The target is a PPPDE domain-containing protein from Fomitopsis schrenkii, and the starting design is a 64-residue minibinder with two helices.

Target sequence: MRNYRVYLAQYSGNVHRPNDPNRHMEIVVITRLEGKTEIGIAFHITGDTTSWRFTVTEDLHWINSAYCGRIPLGTIPATPTALQALENLLRTNHIYHNDAMFNCQRWAWTAGLLMIEHKYPVIEFPHDFRAFLEAMEASYGNWNNGNDSD

Starting design: MLTEKERKSLFIALVQKVQRLSRKAIRKWEEYVEGGDEAALEEFIETLEKIIDTIEEMEEVLRQ

Here is the predicted structure of the unmutated complex.
């Protein structure tokens, strides 16, 4: 059975600052290739502190000029049913409004925890937010040093 | 089917990847020259192969 790869990917707001809270983070499922180009679907939140909302971005060219690293979240079966089940689950991940400590990074972290809670095969995922940010900084370092893992 | 904006963004990402790989290649060459580290020589060669592959992807993006 073929599988879709799942990643937690990050995109720079400012690539020169470690742990930049403006760095956007999203869950990406790689669903097809167009030539060598990987196309996926992103699950993330968009907006601001008063308007955060769950957003699905389809036909995502996920490796773009802002991409700056990722960590793996395992795989799901390459079926429409498995993809829809993941979307339905992630849509239930709680979104806080008017909370200065809440942003897309916290949402993405708790999304990974939610996947683990629902028995998705996520390995070595940080169970504490500080450790999560350190893992994402390490993934930035790997990307920046030319050591991207596939 | 890439939009023009997506194609430009992808091309820039590939150029940036060549830049990162080039910095890695220089590091591995220096490790080999300074210490005779045969593993570093192998990583240098692998990095060159990745640069070549990335340039081929850049060429593909430029198609009409």
């Amino acid at each position: 059975m073929r599988n879709y790869r799942v990643y937690l990917a990050q995109y720079s707001g400012n690539v020169h600052r470690p742990n930049d809270p403006n760095r956007h983070m999203e869950i990406v499922v790689i669903t097809r290739l167009e030539g060598k180009t990987e196309i996926g679907i992103a699950f993330h939140i968009t907006g601001d502190t008063t308007s955060w909302r769950f957003t699905v971005t389809e036909d995502l060219h996920w490796i773009n000029s802002a991409y700056c690293g990722r960590i793996p979240l395992g795989t799901i079966p390459a079926t429409p049913t498995a993809l829809q089940a993941l979307e339905n689950l992630l849509r239930t991940n709680h979104i806080y409004h008017n909370d200065a400590m809440f942003n897309c990074q916290r949402w993405a972290w708790t999304a990974g925890l939610l996947m683990i809670e629902h028995k998705y095969p996520v390995i070595e995922f940080p169970h504490d937010f500080r450790a999560f940010l350190e893992a994402m900084e390490a993934s930035y370092g790997n990307w920046n040093n030319g050591n991207d893992s596939d | 089917m890439l939009t023009e904006k997506e194609r430009k963004s992808l091309f820039i990402a590939l150029v940036q990847k060549v830049q990162r790989l080039s910095r890695k290649a220089i590091r591995k060459w220096e490790e080999y020259v300074e210490g005779g580290d045969e593993a570093a020589l192998e990583e240098f060669i692998e990095t060159l192969e990745k640069i070549i592959d990335t340039i081929e992807e850049m060429e593909e993006v430029l198609r009409q």

The binder's first helix makes most of the contacts. Its S9 hydrogen-bonds to target S65, while I12 and A13 rest against target S65 and N64. Farther along, binder R20, R23, K24 and R27 hydrogen-bond to the target stretch from W143 to N147. At the binder's N-terminus, M1 and L2 meet target E34 and H61, and on its second helix E57 lies against target K36.

All structures here are computer models, and the binding outcomes are predictions drawn from them. Each round edits the parent, meaning the best design so far, and is judged against it.

Round 1 makes L10I/R20M, and the variant is dropped, with weaker predicted binding. In the parent, binder L10 only grazes target T37 and I63, while R20 lies against target W143 and N144 and hydrogen-bonds to the W143 backbone. Methionine cannot donate that bond, which may matter, but the variant has no reliable pose and either edit could be responsible.

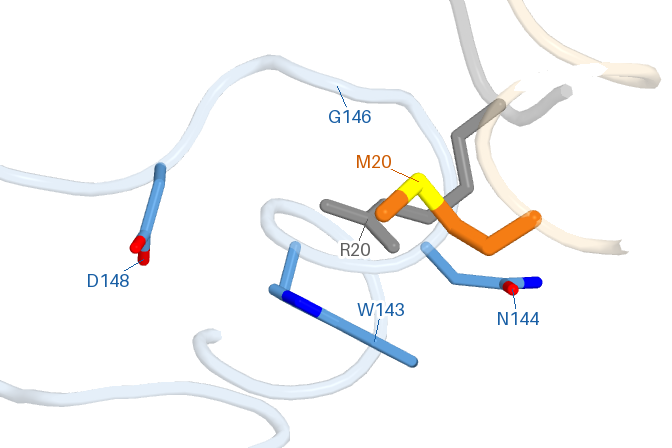
R20M near target W143, N144, G146 and D148, with the old side chain in gray, the new one in orange and target residues in blue. Each close-up shows one of several predicted models, with close polar atoms joined by dashes; the text goes by what most predictions agree on, which may be fewer bonds.

Round 2 tries L2P/K24Y, which is expected to lose affinity. The edits replace a leucine that leans on target H61 and a lysine that hydrogen-bonds to target N147. Proline restricts the backbone and tyrosine is bulkier and less flexible than lysine, but the model cannot place this binder confidently enough to show which matters.

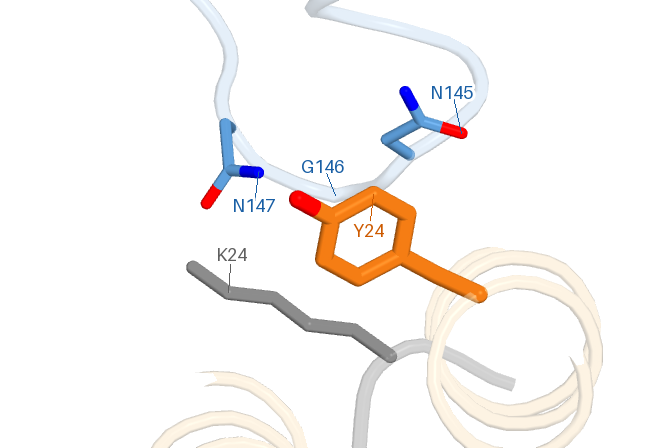
K24Y beside target N145, G146 and N147.

In round 3, the L2M variant shows better predicted binding. Methionine sits against target H61 just as leucine did, so the contacts alone don't explain the gain. Perhaps its flexible, unbranched chain settles more comfortably on the histidine ring. L2M is carried forward.

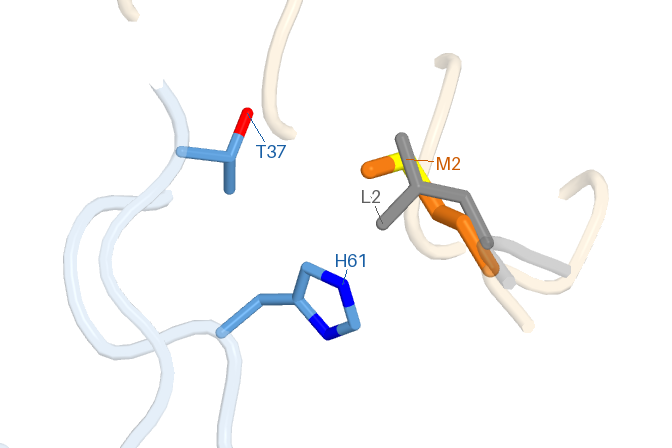
L2M with target T37 and H61.

With A13G/R20M in round 4, the modelled binder appears to hold the target far less tightly, and its placement is uncertain. Glycine removes the methyl group that touches target N64 and tends to loosen a helix. Methionine again gives up the hydrogen bond to target W143. Both could contribute.

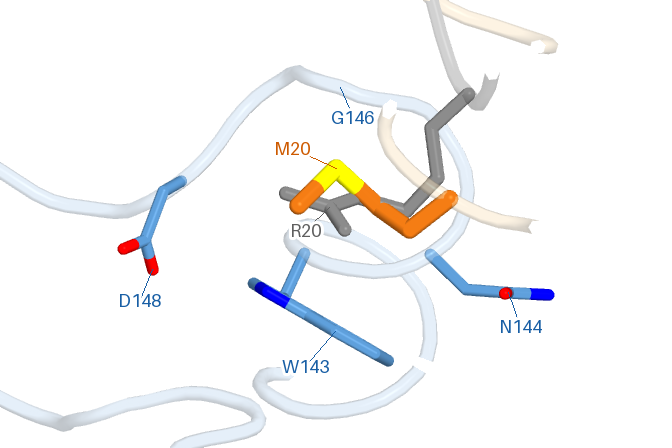
R20M alongside target W143, N144, G146 and D148.

Round 5 tests R20I alone, and it is strongly detrimental to predicted binding. No dependable pose emerges, and this time the loss belongs to a single edit. Arginine lays a long chain against target W143 and N144, then donates a hydrogen bond from its tip. Short, branched isoleucine has neither the reach nor the donor, which suggests that hydrophobic contact is not enough here.

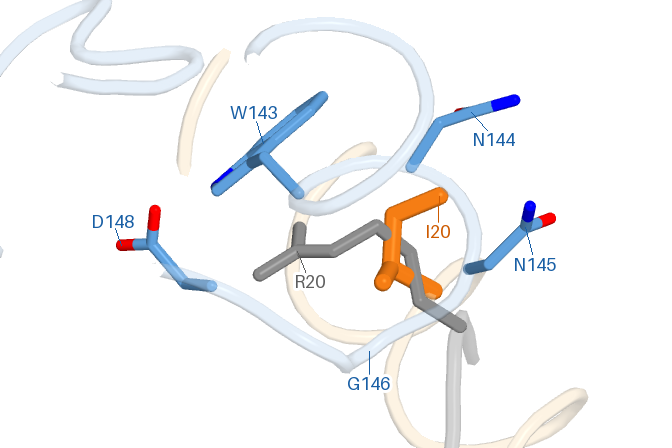
R20I among target W143, N144, N145, G146 and D148.

Round 6 combines M2D/R20I, and the prediction is very unfavorable. Aspartate puts a short, charged group where methionine lay against target H61, and the complex can't be modelled with confidence. Since R20I causes a large loss by itself, we learn little about the aspartate.

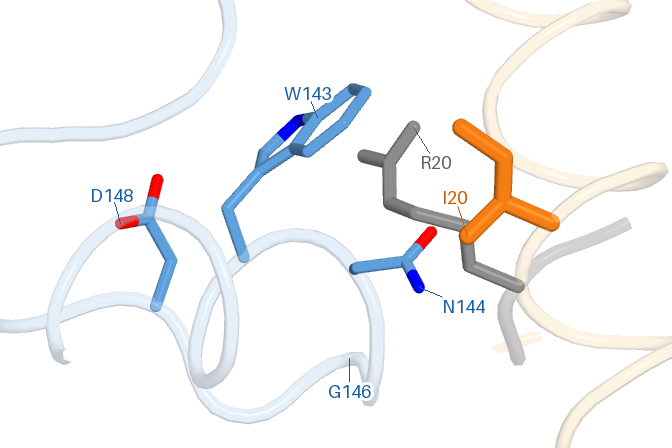
R20I facing target W143, N144, G146 and D148.

Round 7's S9Y/R20K variant is discarded too, predicted to bind much worse. Binder S9 sits close to target S65, hydrogen-bonding to both its backbone and its side chain, and a tyrosine ring may not fit there. Lysine keeps the charge of R20 but lacks its flat guanidinium group. With no trustworthy pose, both explanations remain open.

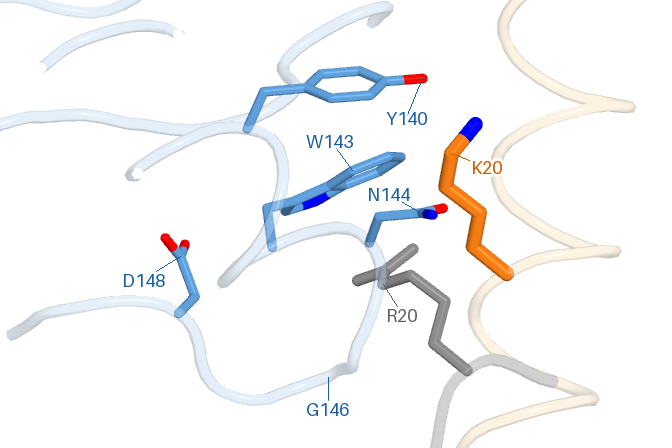
R20K with target Y140, W143, N144, G146 and D148.

Round 8 brings K50R/E57H, which is expected to gain a great deal of affinity. Binder K50 had no lasting contact with the target, whereas arginine forms a salt bridge with target D148 and a hydrogen bond to the backbone of G146. Histidine at 57 keeps glutamate's contact with target K36 and also packs against and hydrogen-bonds to target T37. Elsewhere, binder L10 settles onto target I63, and binder D53 forms a salt bridge with target K36.

The second helix now grips two separate parts of the target. That is a plausible source of the gain, though the credit can't be divided between the edits. Both join the parent.

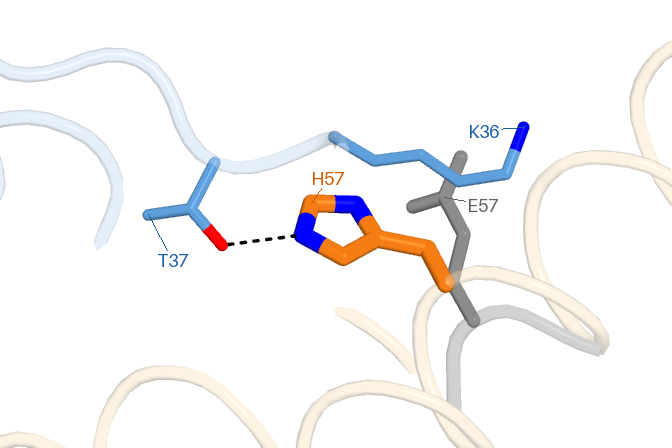
E57H next to target K36 and T37.

In round 9, R20K/E60K shows far poorer predicted binding and cannot be positioned reliably. Binder E60 had been resting on target G35 and K36, with a hydrogen bond to the K36 backbone. Reversing its charge beside a target lysine could be repulsive, although the loss of arginine at 20 could also account for the result.

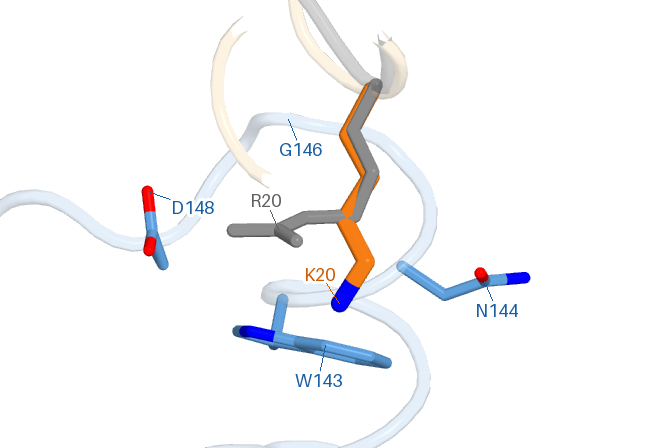
R20K near target W143, N144, G146 and D148, with the variant laid onto the parent's pose.

With E30T in round 10, the binder appears to bind about as tightly in the model. Neither glutamate nor threonine makes a persistent target contact from this spot on the first helix, so there is little at the interface to change. The parent keeps E30.

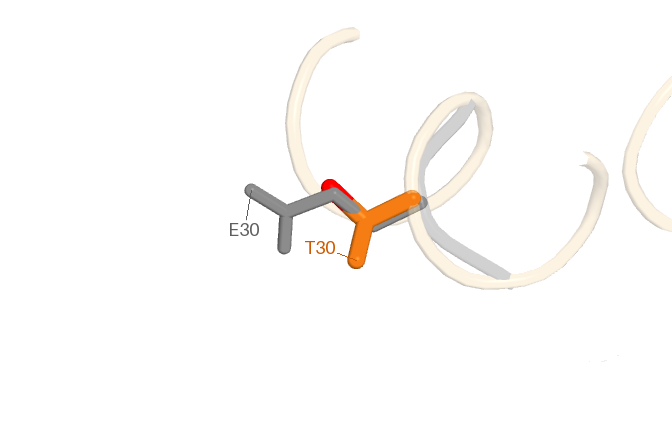
E30T, with no target residue close enough to draw.

Round 11 pairs E6A/R20H, and the combination is detrimental to predicted binding. Alanine loses the faint contact binder E6 had with target H61. Histidine still lies against target W143 and N144, but it hydrogen-bonds to the backbone of N144 instead of W143. Binder K17 and K24 also come to rest on target W143 and N147, respectively.

Unlike the earlier replacements for R20, this one leaves a recognizable pose. A flat side chain that donates hydrogen bonds may partly imitate arginine, though the accompanying E6A clouds the comparison. Neither edit is kept.

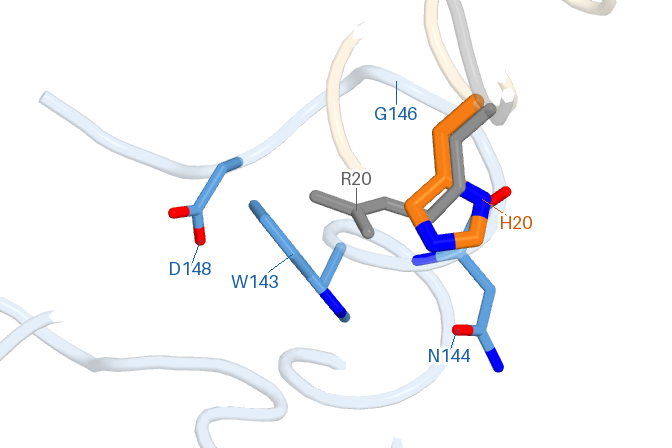
R20H against target W143, N144, G146 and D148.

Round 12 makes A39Q, with essentially no predicted effect. This position on the binder's second helix doesn't engage the target as either alanine or the longer, polar glutamine. The parent stays as it is.

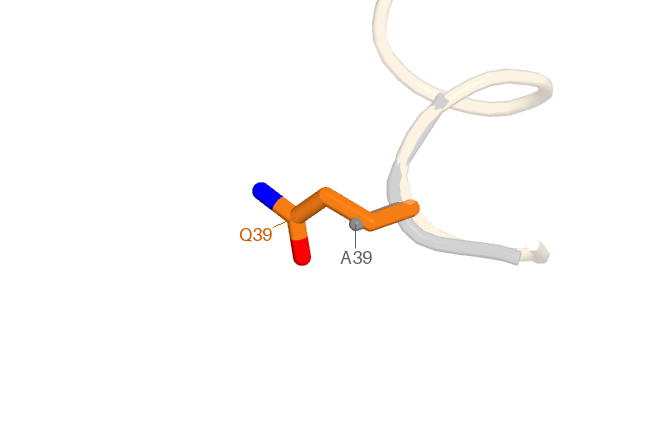
A39Q, with no target residue near enough to show.

Round 13's R23K/E30N variant brings no real gain or loss in predicted binding, and is not adopted. Binder R23 hydrogen-bonds to the backbone and side chain of target N144, and lysine lets those bonds go. Position 30 stays out of contact. Evidently a hydrogen bond in a model need not be important: R23 seems far more dispensable than R20, just one helical turn away.

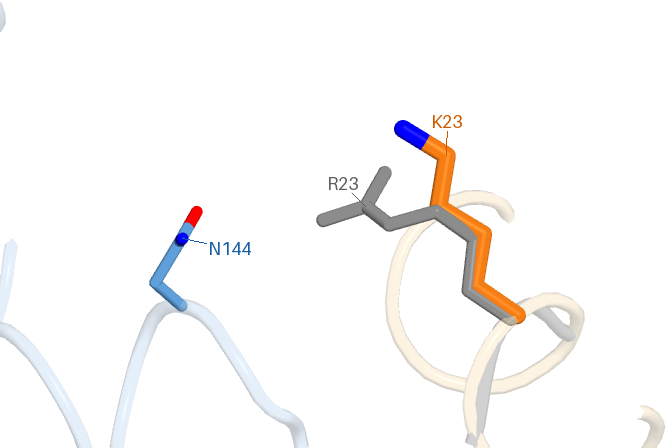
R23K beside target N144.

Round 14 tries A13I/R20D, which is expected to lose much of the parent's affinity and yields no convincing pose. Isoleucine may crowd target N64, where alanine fits. Aspartate cannot donate a hydrogen bond to the backbone of target W143, and it brings negative charge toward target D148. Either could disrupt the interface.

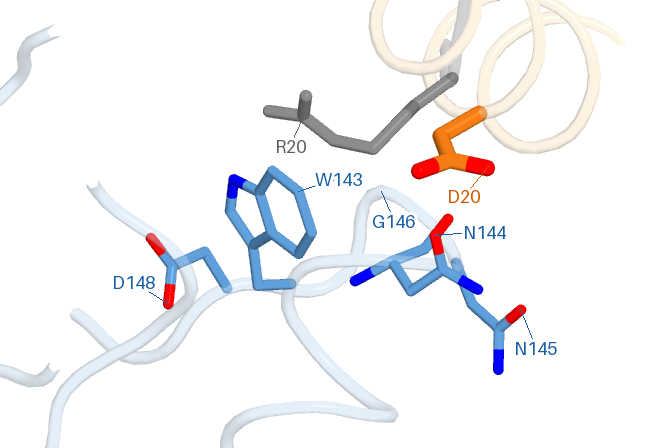
R20D near target W143, N144, N145, G146 and D148.

In round 15, F11Y/D53K shows better predicted binding. Position 11 makes no sustained target contact before or after, and lysine at 53 actually gives up the salt bridge to target K36. Binder E56 loses its salt bridge to that lysine too, and binder L10 no longer packs on target I63. In exchange, binder K17 and R50 both form salt bridges with target D150.

The benefit therefore looks indirect. Swapping a negative charge for a positive one may favor a fit toward the target's acidic C-terminal tail, but a role for the tyrosine can't be excluded. Both edits are carried forward.

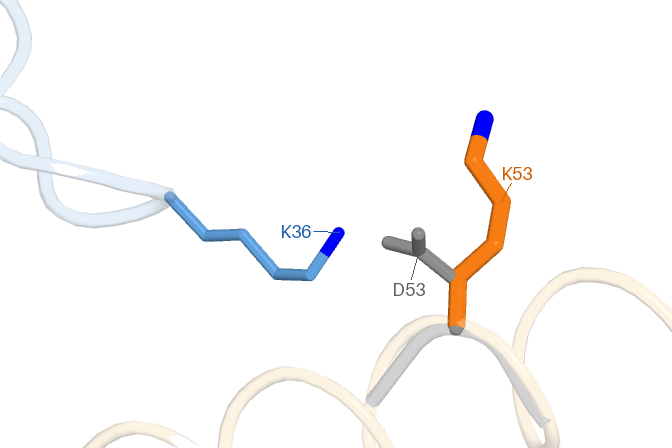
D53K and target K36.

With E6A/R20L in round 16, the binder is predicted to bind far less tightly, and the model can't settle on where it sits. E6A again removes only a glancing contact with target H61. Leucine, like isoleucine, has no way to hydrogen-bond to target W143 through its side chain, making it the likelier culprit.

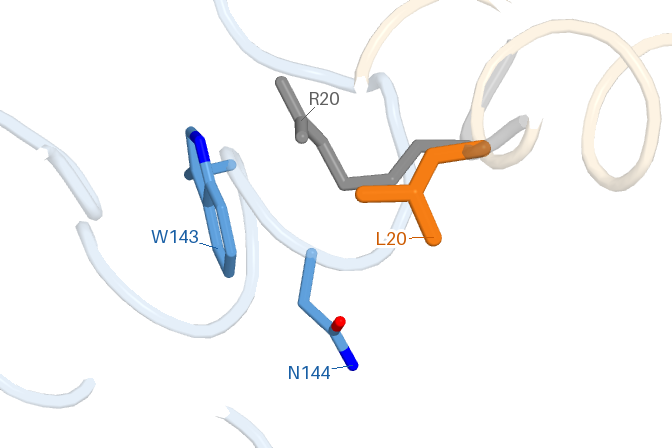
R20L by target W143 and N144, with the variant superimposed on the parent's pose.

Round 17 makes K17R, which proves detrimental to predicted binding. Lysine forms a salt bridge with target D150, but arginine merely brushes D150 and I63. A new contact between binder L21 and target G146 does not make up the difference. The charge is unchanged, so the geometry here probably suits lysine's compact tip better. K17 stays.

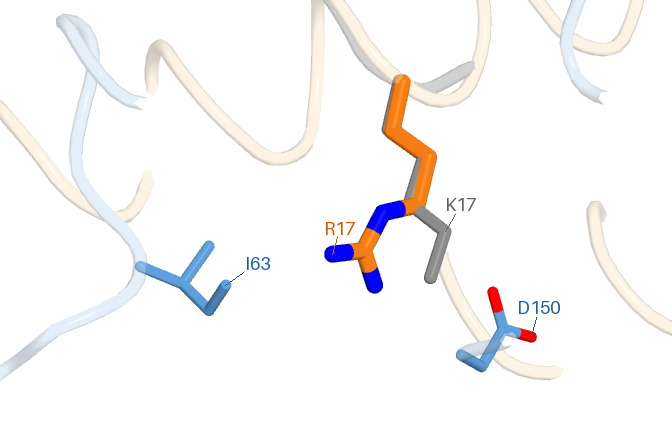
K17R with target I63 and D150.

Round 18 combines K17Y/R20I, and the prediction is strongly unfavorable, with no credible pose. Uncharged tyrosine cannot keep the salt bridge to target D150. R20I was already very damaging on an earlier parent, so the tyrosine's share is unknown.

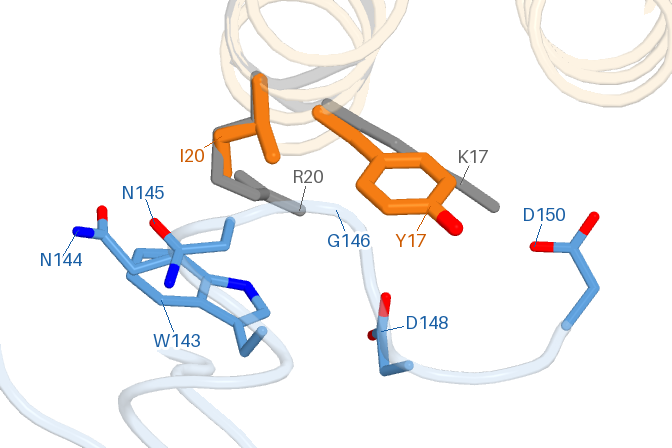
R20I and K17Y near target W143, N144, N145, G146, D148 and D150, with the variant laid onto the parent's pose.

The best design overall is the one from round 15, carrying L2M/F11Y/K50R/D53K/E57H. It is predicted to bind far better than the starting design, and its interface is modelled with confidence.

Final design: MMTEKERKSLYIALVQKVQRLSRKAIRKWEEYVEGGDEAALEEFIETLERIIKTIEHMEEVLRQ

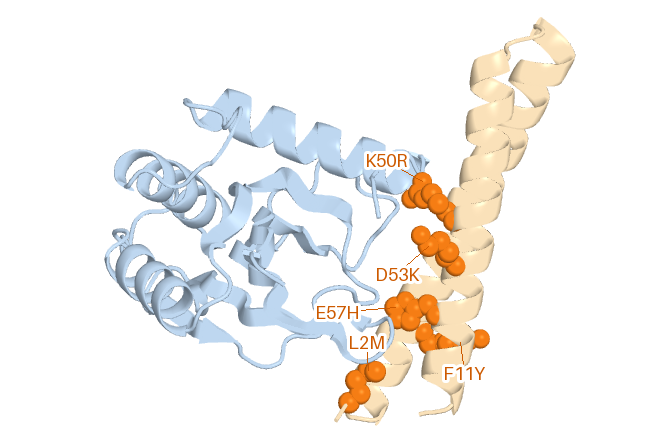
The whole final complex, with the target in pale blue, the binder in pale orange and the side chains that differ from the start as orange spheres.

For this target, the predictions favor positively charged hydrogen-bond donors facing the stretch from W143 to D150. Arginine at binder position 20 has the strongest support: every variant without it fares worse, although only isoleucine was tried alone. Arginine at 50 pairs with target D148 and D150, and lysine at 17 pairs with D150. Binder K24 and R27 add hydrogen bonds along the same stretch, while position 23 tolerates lysine.

Elsewhere, the favored design has methionine at 2 against target H61, histidine at 57 against target K36 and T37, and glutamate at 60 against target G35 and K36. Binder L10 also rests on target T37. Small S9 and A13, along with I12, sit close to target N64 and S65, though their individual importance is untested. Y11 and K53 are favored as a pair without steadily touching the target, and the edits tried at 30 and 39 make little difference.

The predictions argue against hydrophobic or acidic replacements for R20, and against assuming that lysine and arginine are interchangeable. They also suggest caution with bulk at 9 or 13, glycine at 13 and a positive charge at 60, although each of those was tried only alongside the loss of R20.